# Mutating a minibinder against a DsrE family protein

The target was a DsrE family protein from Vibrionaceae.

Target sequence: MKCLQKLAVLWLMLVSSFAFAQSEQLVAEIISSDSPPVGVVFEVMEWEEGTFTGILNQISHFSDTLKAKHPNIEVAVVSHGSEQFALLKENQGSQSGVHDLTQSLVSNGISVEVCATHASWYGKDASDFADHVEVVERAPMAIRAYQEKGYVLIRM

Starting binder, a helical design of 94 residues: DEEIEKEIDELIEFFFDKDELEALKLAAYRLRRGEDEDDEALRALDRAMRRLRRAMLRFIAAQRRGGLGDPEAFKEMEKAAERARRELYRYANQ

This is the structural model for those sequences.
Amino acid sequence: MKCLQKLAVLWLMLVSSFAFAQSEQLVAEIISSDSPPVGVVFEVMEWEEGTFTGILNQISHFSDTLKAKHPNIEVAVVSHGSEQFALLKENQGSQSGVHDLTQSLVSNGISVEVCATHASWYGKDASDFADHVEVVERAPMAIRAYQEKGYVLIRM
Amino acid sequence: DEEIEKEIDELIEFFFDKDELEALKLAAYRLRRGEDEDDEALRALDRAMRRLRRAMLRFIAAQRRGGLGDPEAFKEMEKAAERARRELYRYANQ
């Protein structure tokens, strides 16, 4: 039946569309819009060792493509999972890739923010983080404040 | 225990945004009414949220015992929260 074959192909295309990373789809939608948001806030919550550099590279790429189409769009990064501790001063040597990428984002006007509340669970405070990192009291509240300003939240 | 429930609520707010919290409240209402009998996605969400609650209780217990957070318990909470979020979106998109 030709109709059944067309339905199966359409179903496979729909399934393939849902296989796209949500972050890539949201970025593409913003790029194609004539009415972009005020900004984008990227949330990072990652537990696997060694993945933070890849996530920061992807954020850098997304930021570049967003600003190429929408030069006035704002970009911020809020990291508040297990990965945020790569940004401690004591880890600058062992996590140099994460720190180099973070400094690059900051030099491009993109704040990289970590959670003091999460840090306090391990006896760390704001002064324990590298100088190029911004420390916010409560990451969920910082994200809500961005959203209230018109930023779109993109979970990485 | 009222203190433990407050700590659970704070952890839920740590992992879920405003819209996700609203969706969870609506799903909890349906669960209290027994409306999960014919809704596998709602049952899967309920199981994922129960796993998350257990992981949160383990993190809280370890923190109370040791005075500091337990990194491995936190990672287990992160995994459980991500699974619960995936089940929430699957449920919301049916």

The site combined aromatic residues (target W47, H118, W121 and Y122), loops around target M45 and H80, and a strand bearing target L153 and R155. All structures and binding effects here came from a prediction model, and none was measured.

Each candidate was compared with the template, the best design up to that point. Residues belong to the binder unless marked as the target's.

## 1. L11T + E13F + D17E + E20K

L11 rested on target W121, E13 grazed target P140, and D17 and E20 formed salt bridges with target R155. Computed binding fell sharply, leaving no reliable pose. Placing lysine beside an arginine may have contributed.

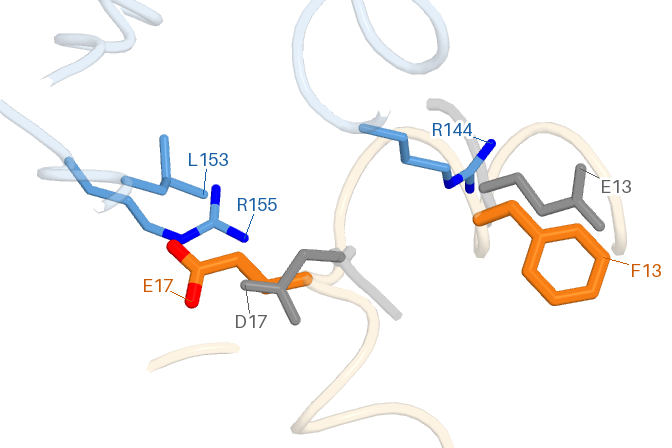
D17E and E13F overlaid on the earlier pose near target R144, L153 and R155, with old side chains gray, new ones orange and target residues blue. These views use one predicted model apiece and draw its polar contacts as dashes; the description keeps to bonds found in a majority of the models.

## 2. E20D + F74R

E20 paired with target R155, while F74 lay against target G81, H118 and W121. The candidate was far inferior by the score, and its placement was uncertain. Aspartate preserved the charge, so the likelier culprit was arginine entering an aromatic patch.

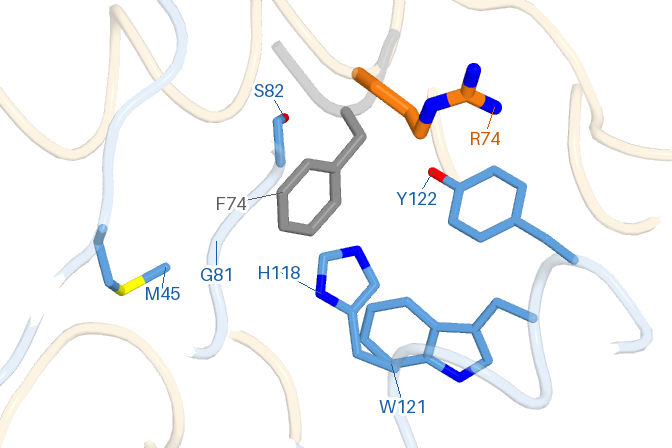
F74R overlaid on the earlier pose near target G81, H118 and W121.

## 3. E20R + L68I + E78D + E82K

E20 bridged to target R155, L68 touched target Y122, E78 hydrogen-bonded to target S82, and E82 lay on target W47. This candidate underperformed in silico. K82 gained a salt bridge with target E46, but R20 faced a like charge, I68 made only faint contact, and the shorter D78 lost its hydrogen bonds. Those losses probably outweighed the gain.

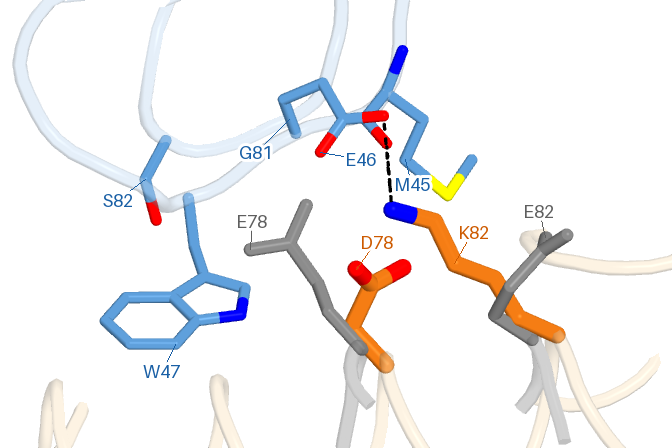
E78D and E82K beside target E46, W47 and S82.

## 4. F15Y + E82A

F15 contacted target M45, and E82 contacted target W47. The pair was predicted to be very damaging. No dependable complex emerged to show whether the added hydroxyl or the shortened side chain mattered more.

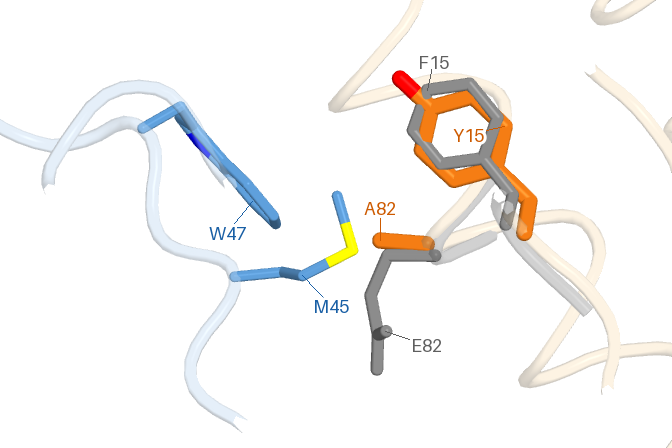
F15Y and E82A overlaid on the earlier pose beside target M45 and W47.

## 5. F14L + F59M + G69I + E78D

F14 nestled among target M45, H80, H118, W121 and P140. F59 touched target W121, G69 shared a backbone hydrogen bond with it, and E78 bonded to target S82. By the model, binding became much less likely, with no settled pose. Removing two aromatic rings plausibly loosened the packing around target W121.

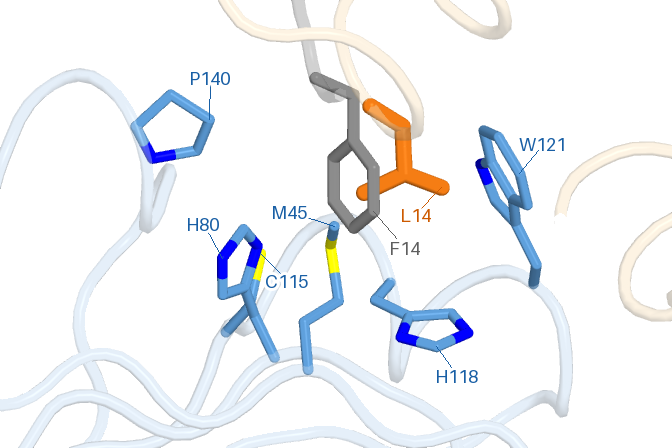
F14L among target H80, H118, W121 and P140.

## 6. E13Q + F74H + E78T + K79S

E13 skimmed target P140, F74 met target H118 and W121, and E78 and K79 lay against target W47. The candidate underperformed badly in silico and could not be placed reliably. Smaller polar side chains may have left these rings poorly covered.

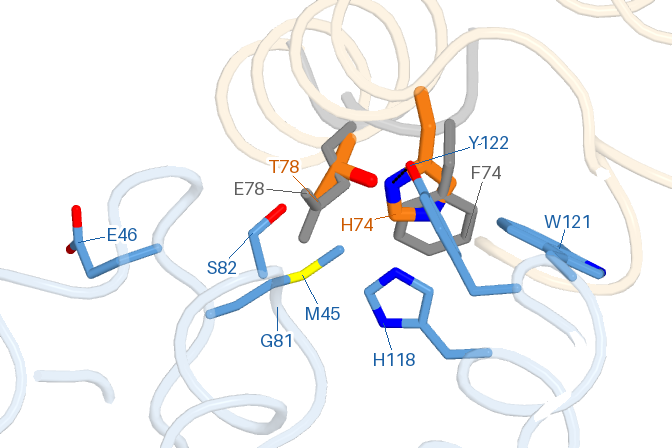
F74H and E78T near target S82, H118 and W121.

## 7. K6R + E13D + R43Q + K79L

K6 and R43 had no lasting target contact, E13 brushed target P140, and K79 leaned on target W47. Computed binding dropped steeply, and the pose became uncertain. These few contacts did not explain so large a loss.

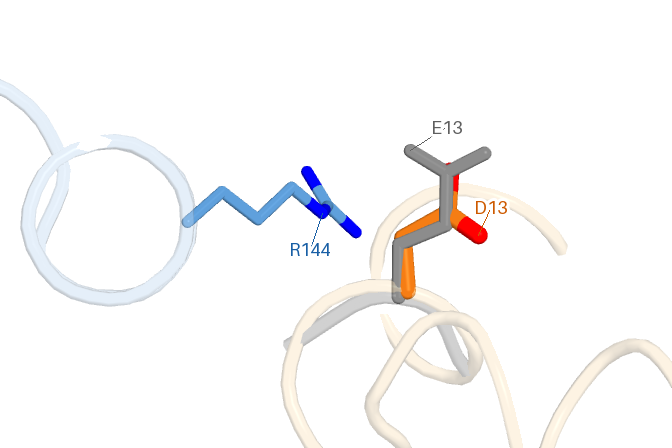
E13D overlaid on the earlier pose near target R144.

## 8. D19E + E20D + E35I + E82R

D19 and E35 made no persistent target contact, E20 paired with target R155, and E82 touched target W47. The candidate was superior by the score and became the template.

R82 kept the tryptophan contact, formed a salt bridge with target E46, and hydrogen-bonded to the backbones of target M45 and M156. Arginine's long, positive side chain offered the likeliest explanation, though it was not tested alone. D20 retained its salt bridge, strengthening the suspicion against F74R in candidate 2.

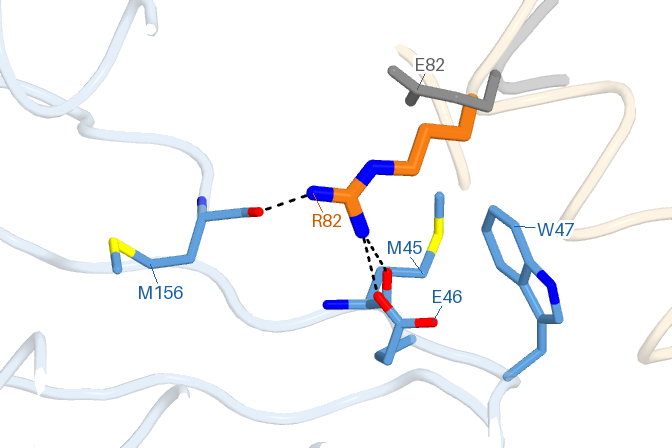
E82R with target M45, E46, W47 and M156.

## 9. D20Q + L68F + G69V + Y89S

D20 paired with target R155, L68 touched target Y122, G69 bonded to the backbone of target W121, and Y89 met target Q22. Binding was far less likely by the model, which found no trustworthy arrangement. Neutralizing position 20 or crowding the glycine loop could each have contributed.

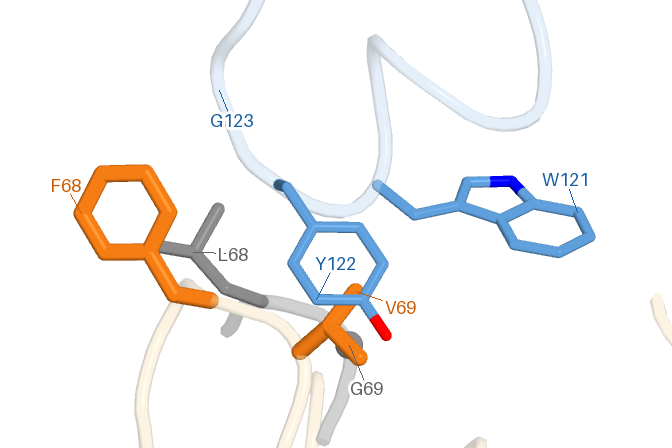
G69V and L68F near target W121, Y122 and G123.

## 10. F14M + E78R + K79V + R82K

F14 sat against target H80, H118 and W121. E78 hydrogen-bonded to target E46 and S82, K79 touched target W47, and R82 bridged to target E46. The set was predicted to be severely damaging, and docking was unresolved. Arginine at 78 could not have accepted hydrogen bonds as glutamate did, one possible cause among several.

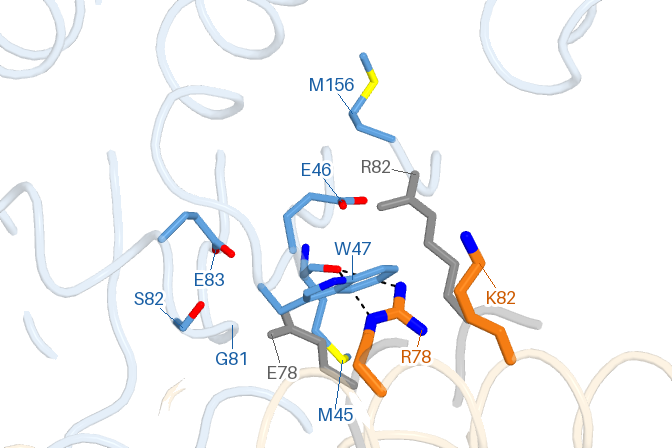
E78R and R82K near target E46, W47 and S82.

## 11. L11W + F59P + G69I + R85F

L11, F59 and G69 all contacted target W121, while R85 formed a salt bridge with target E43. The candidate was markedly inferior by the score and lacked a credible pose. Proline often disrupts helices, so F59P may have disturbed the binder's own fold.

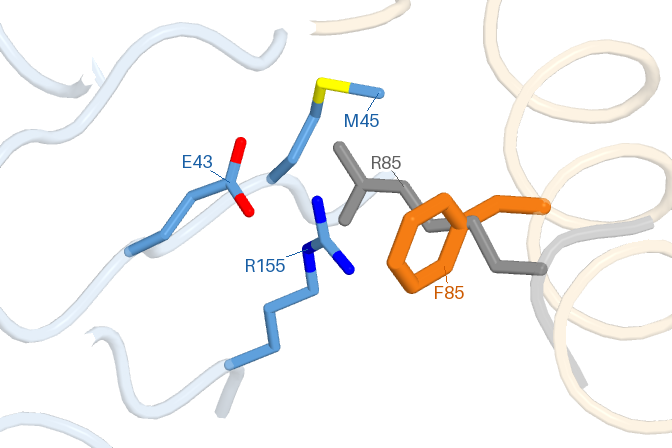
R85F beside target E43, M45 and R155.

## 12. F14H + K79L

F14 lay against target H80, H118 and W121, and K79 against target W47. Computed binding went down heavily, with no well-defined complex. Both positions had also changed in earlier losing candidates, so either mutation could have been responsible.

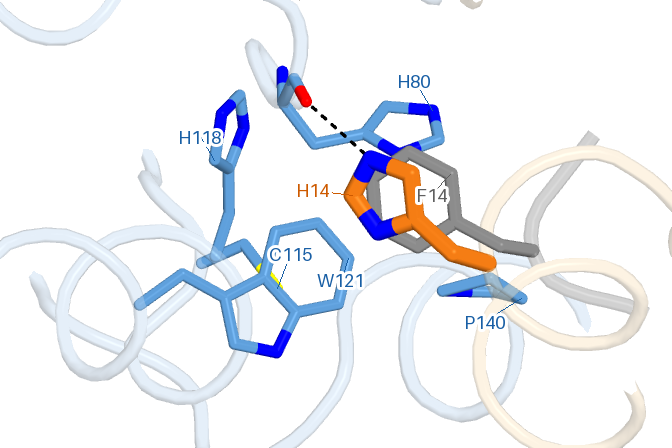
F14H among target H80, H118 and W121.

## 13. E10L + F14H

E10 had no regular partner, whereas F14 sat among target H80, H118 and W121. The pair strongly underperformed in silico. L10 reached target W121, and H14 hydrogen-bonded to the backbone of target H80. The new bond apparently did not compensate for putting a more polar ring in this hollow.

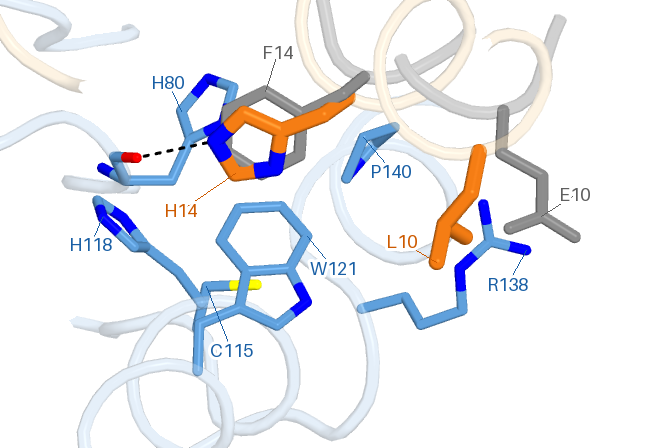
F14H and E10L near target H80, H118 and W121.

## 14. L68V + G69S + F74L + R82Q

L68 touched target Y122, G69 and F74 contacted target W121, and R82 paired with target E46. By the model, this candidate was much less likely to bind. The binder shifted: V68 lost contact, L74 left target G81 and H118, and Q82 lacked the salt bridge. Losing several anchors together probably explained the movement.

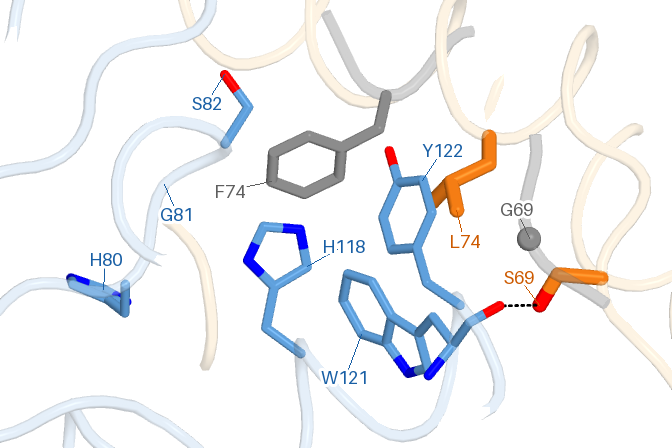
F74L and G69S near target H118, W121 and Y122.

## 15. F14L + D17Y + G69V + F74H

F14 and F74 both met target H118 and W121, D17 lightly touched the target strand, and G69 bonded to the backbone of target W121. The combination was predicted to be highly damaging. Y17 hydrogen-bonded to target E43, and H74 to target H118 and Y122. However, L14 retained only target W121 and V69 lost the backbone bond, suggesting that added contacts could not replace the original fit.

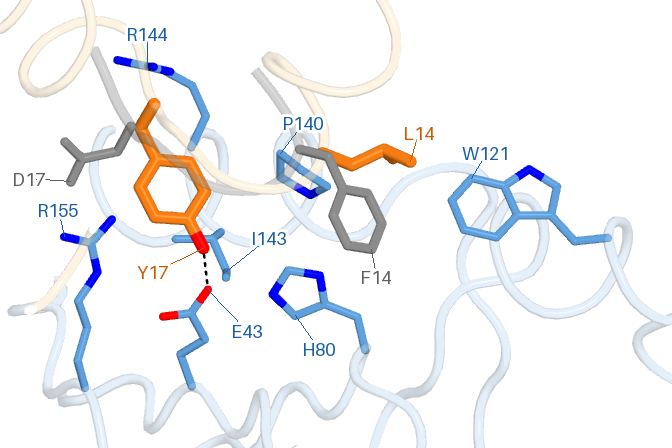
D17Y and F14L near target E43, W121, P140 and R155.

## 16. D17T + D20E

D17 only skirted target Q147, L153 and R155, while D20 formed a salt bridge with target R155. Computed binding went up, and this candidate became the template.

T17 settled against target L153 and R155. The restored E20 kept the salt bridge and also lay against target F20 and R155, while the backbone of F15 gained a hydrogen bond to target R155. Threonine's methyl group and glutamate's extra reach probably improved the fit, though their contributions were not separated.

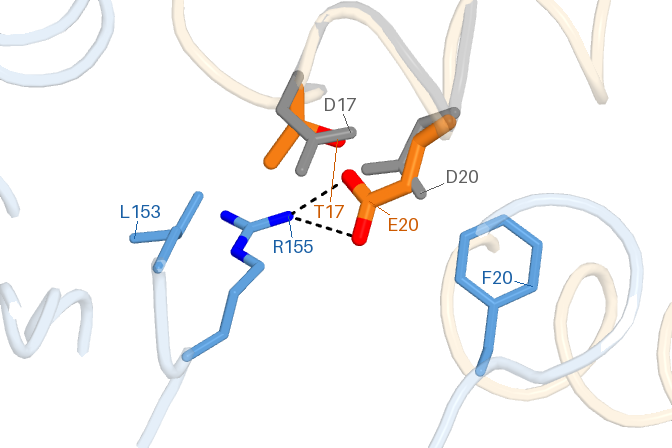
D17T and D20E beside target F20, L153 and R155, with the old binder overlaid on the new pose.

## 17. K79L + Y91W

K79 rested on target W47, and Y91 made no consistent target contact. The candidate was far inferior by the score. L79 still touched target W47 and W91 gained no partner, but F14 and E20 lost some packing. Local contacts did not explain the decline, although every candidate replacing K79 had fared poorly.

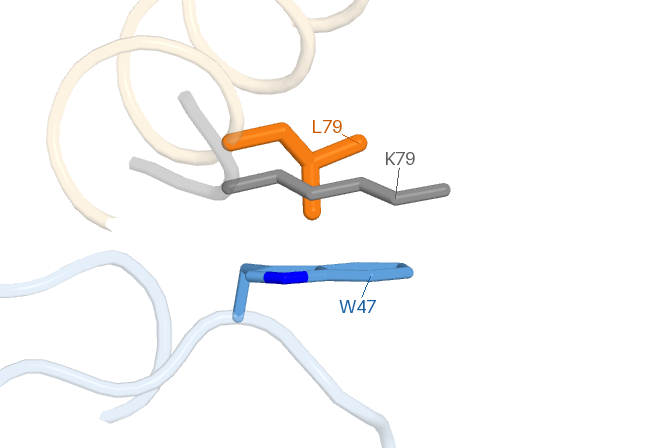
K79L beside target W47.

## 18. E2P + F14H

E2 had no stable target partner, while F14 contacted target M45, H80, H118, W121 and P140. Computed binding fell substantially. P2 made no lasting contact either. H14 again bonded to the backbone of target H80 but lost target M45 and P140, and T17 slipped off the strand. This again suggested that phenylalanine's larger, nonpolar ring fitted better.

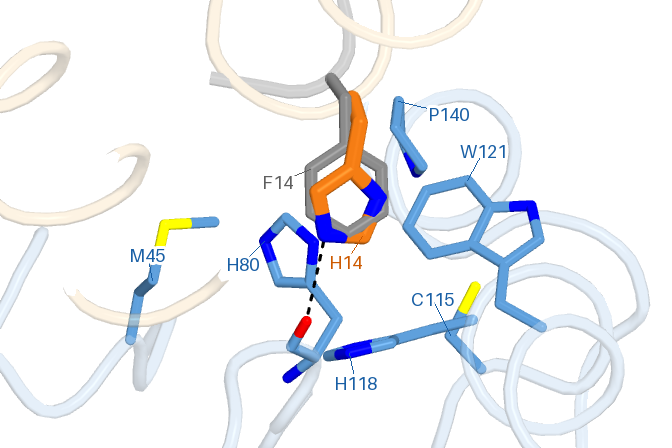
F14H among target M45, H80, H118, W121 and P140.

## What this target wants from a binder

Candidate 16 was the best design, differing from the start by D17T + D19E + E35I + E82R. It was far superior to the start by the score, and its interface was predicted with confidence.

Final sequence: DEEIEKEIDELIEFFFTKEELEALKLAAYRLRRGIDEDDEALRALDRAMRRLRRAMLRFIAAQRRGGLGDPEAFKEMEKAARRARRELYRYANQ

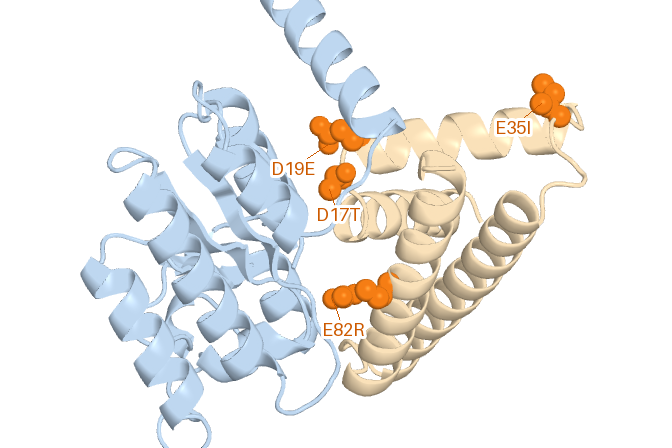
The whole final complex, with the target pale blue, the binder pale orange and side chains that differ from the start as orange spheres.

The predictions favored phenylalanine at 14 and 74 against target H118 and W121, supported by nonpolar L11, F15, F59 and L68 and the backbone hydrogen bond of G69. Around target W47, they favored glutamate at 78 to bond with target S82, lysine at 79, and arginine at 82 to pair with target E46. At target L153 and R155, they favored threonine at 17 with an acidic residue at 20, glutamate in the best design.

The predictions argued against smaller or more polar replacements for the central phenylalanines, side chains at 69, shortening E78, and positive charge at 20. New hydrogen bonds did not rescue candidates that disturbed the aromatic packing. Because every candidate combined mutations, these preferences remained inferences from the overall pattern.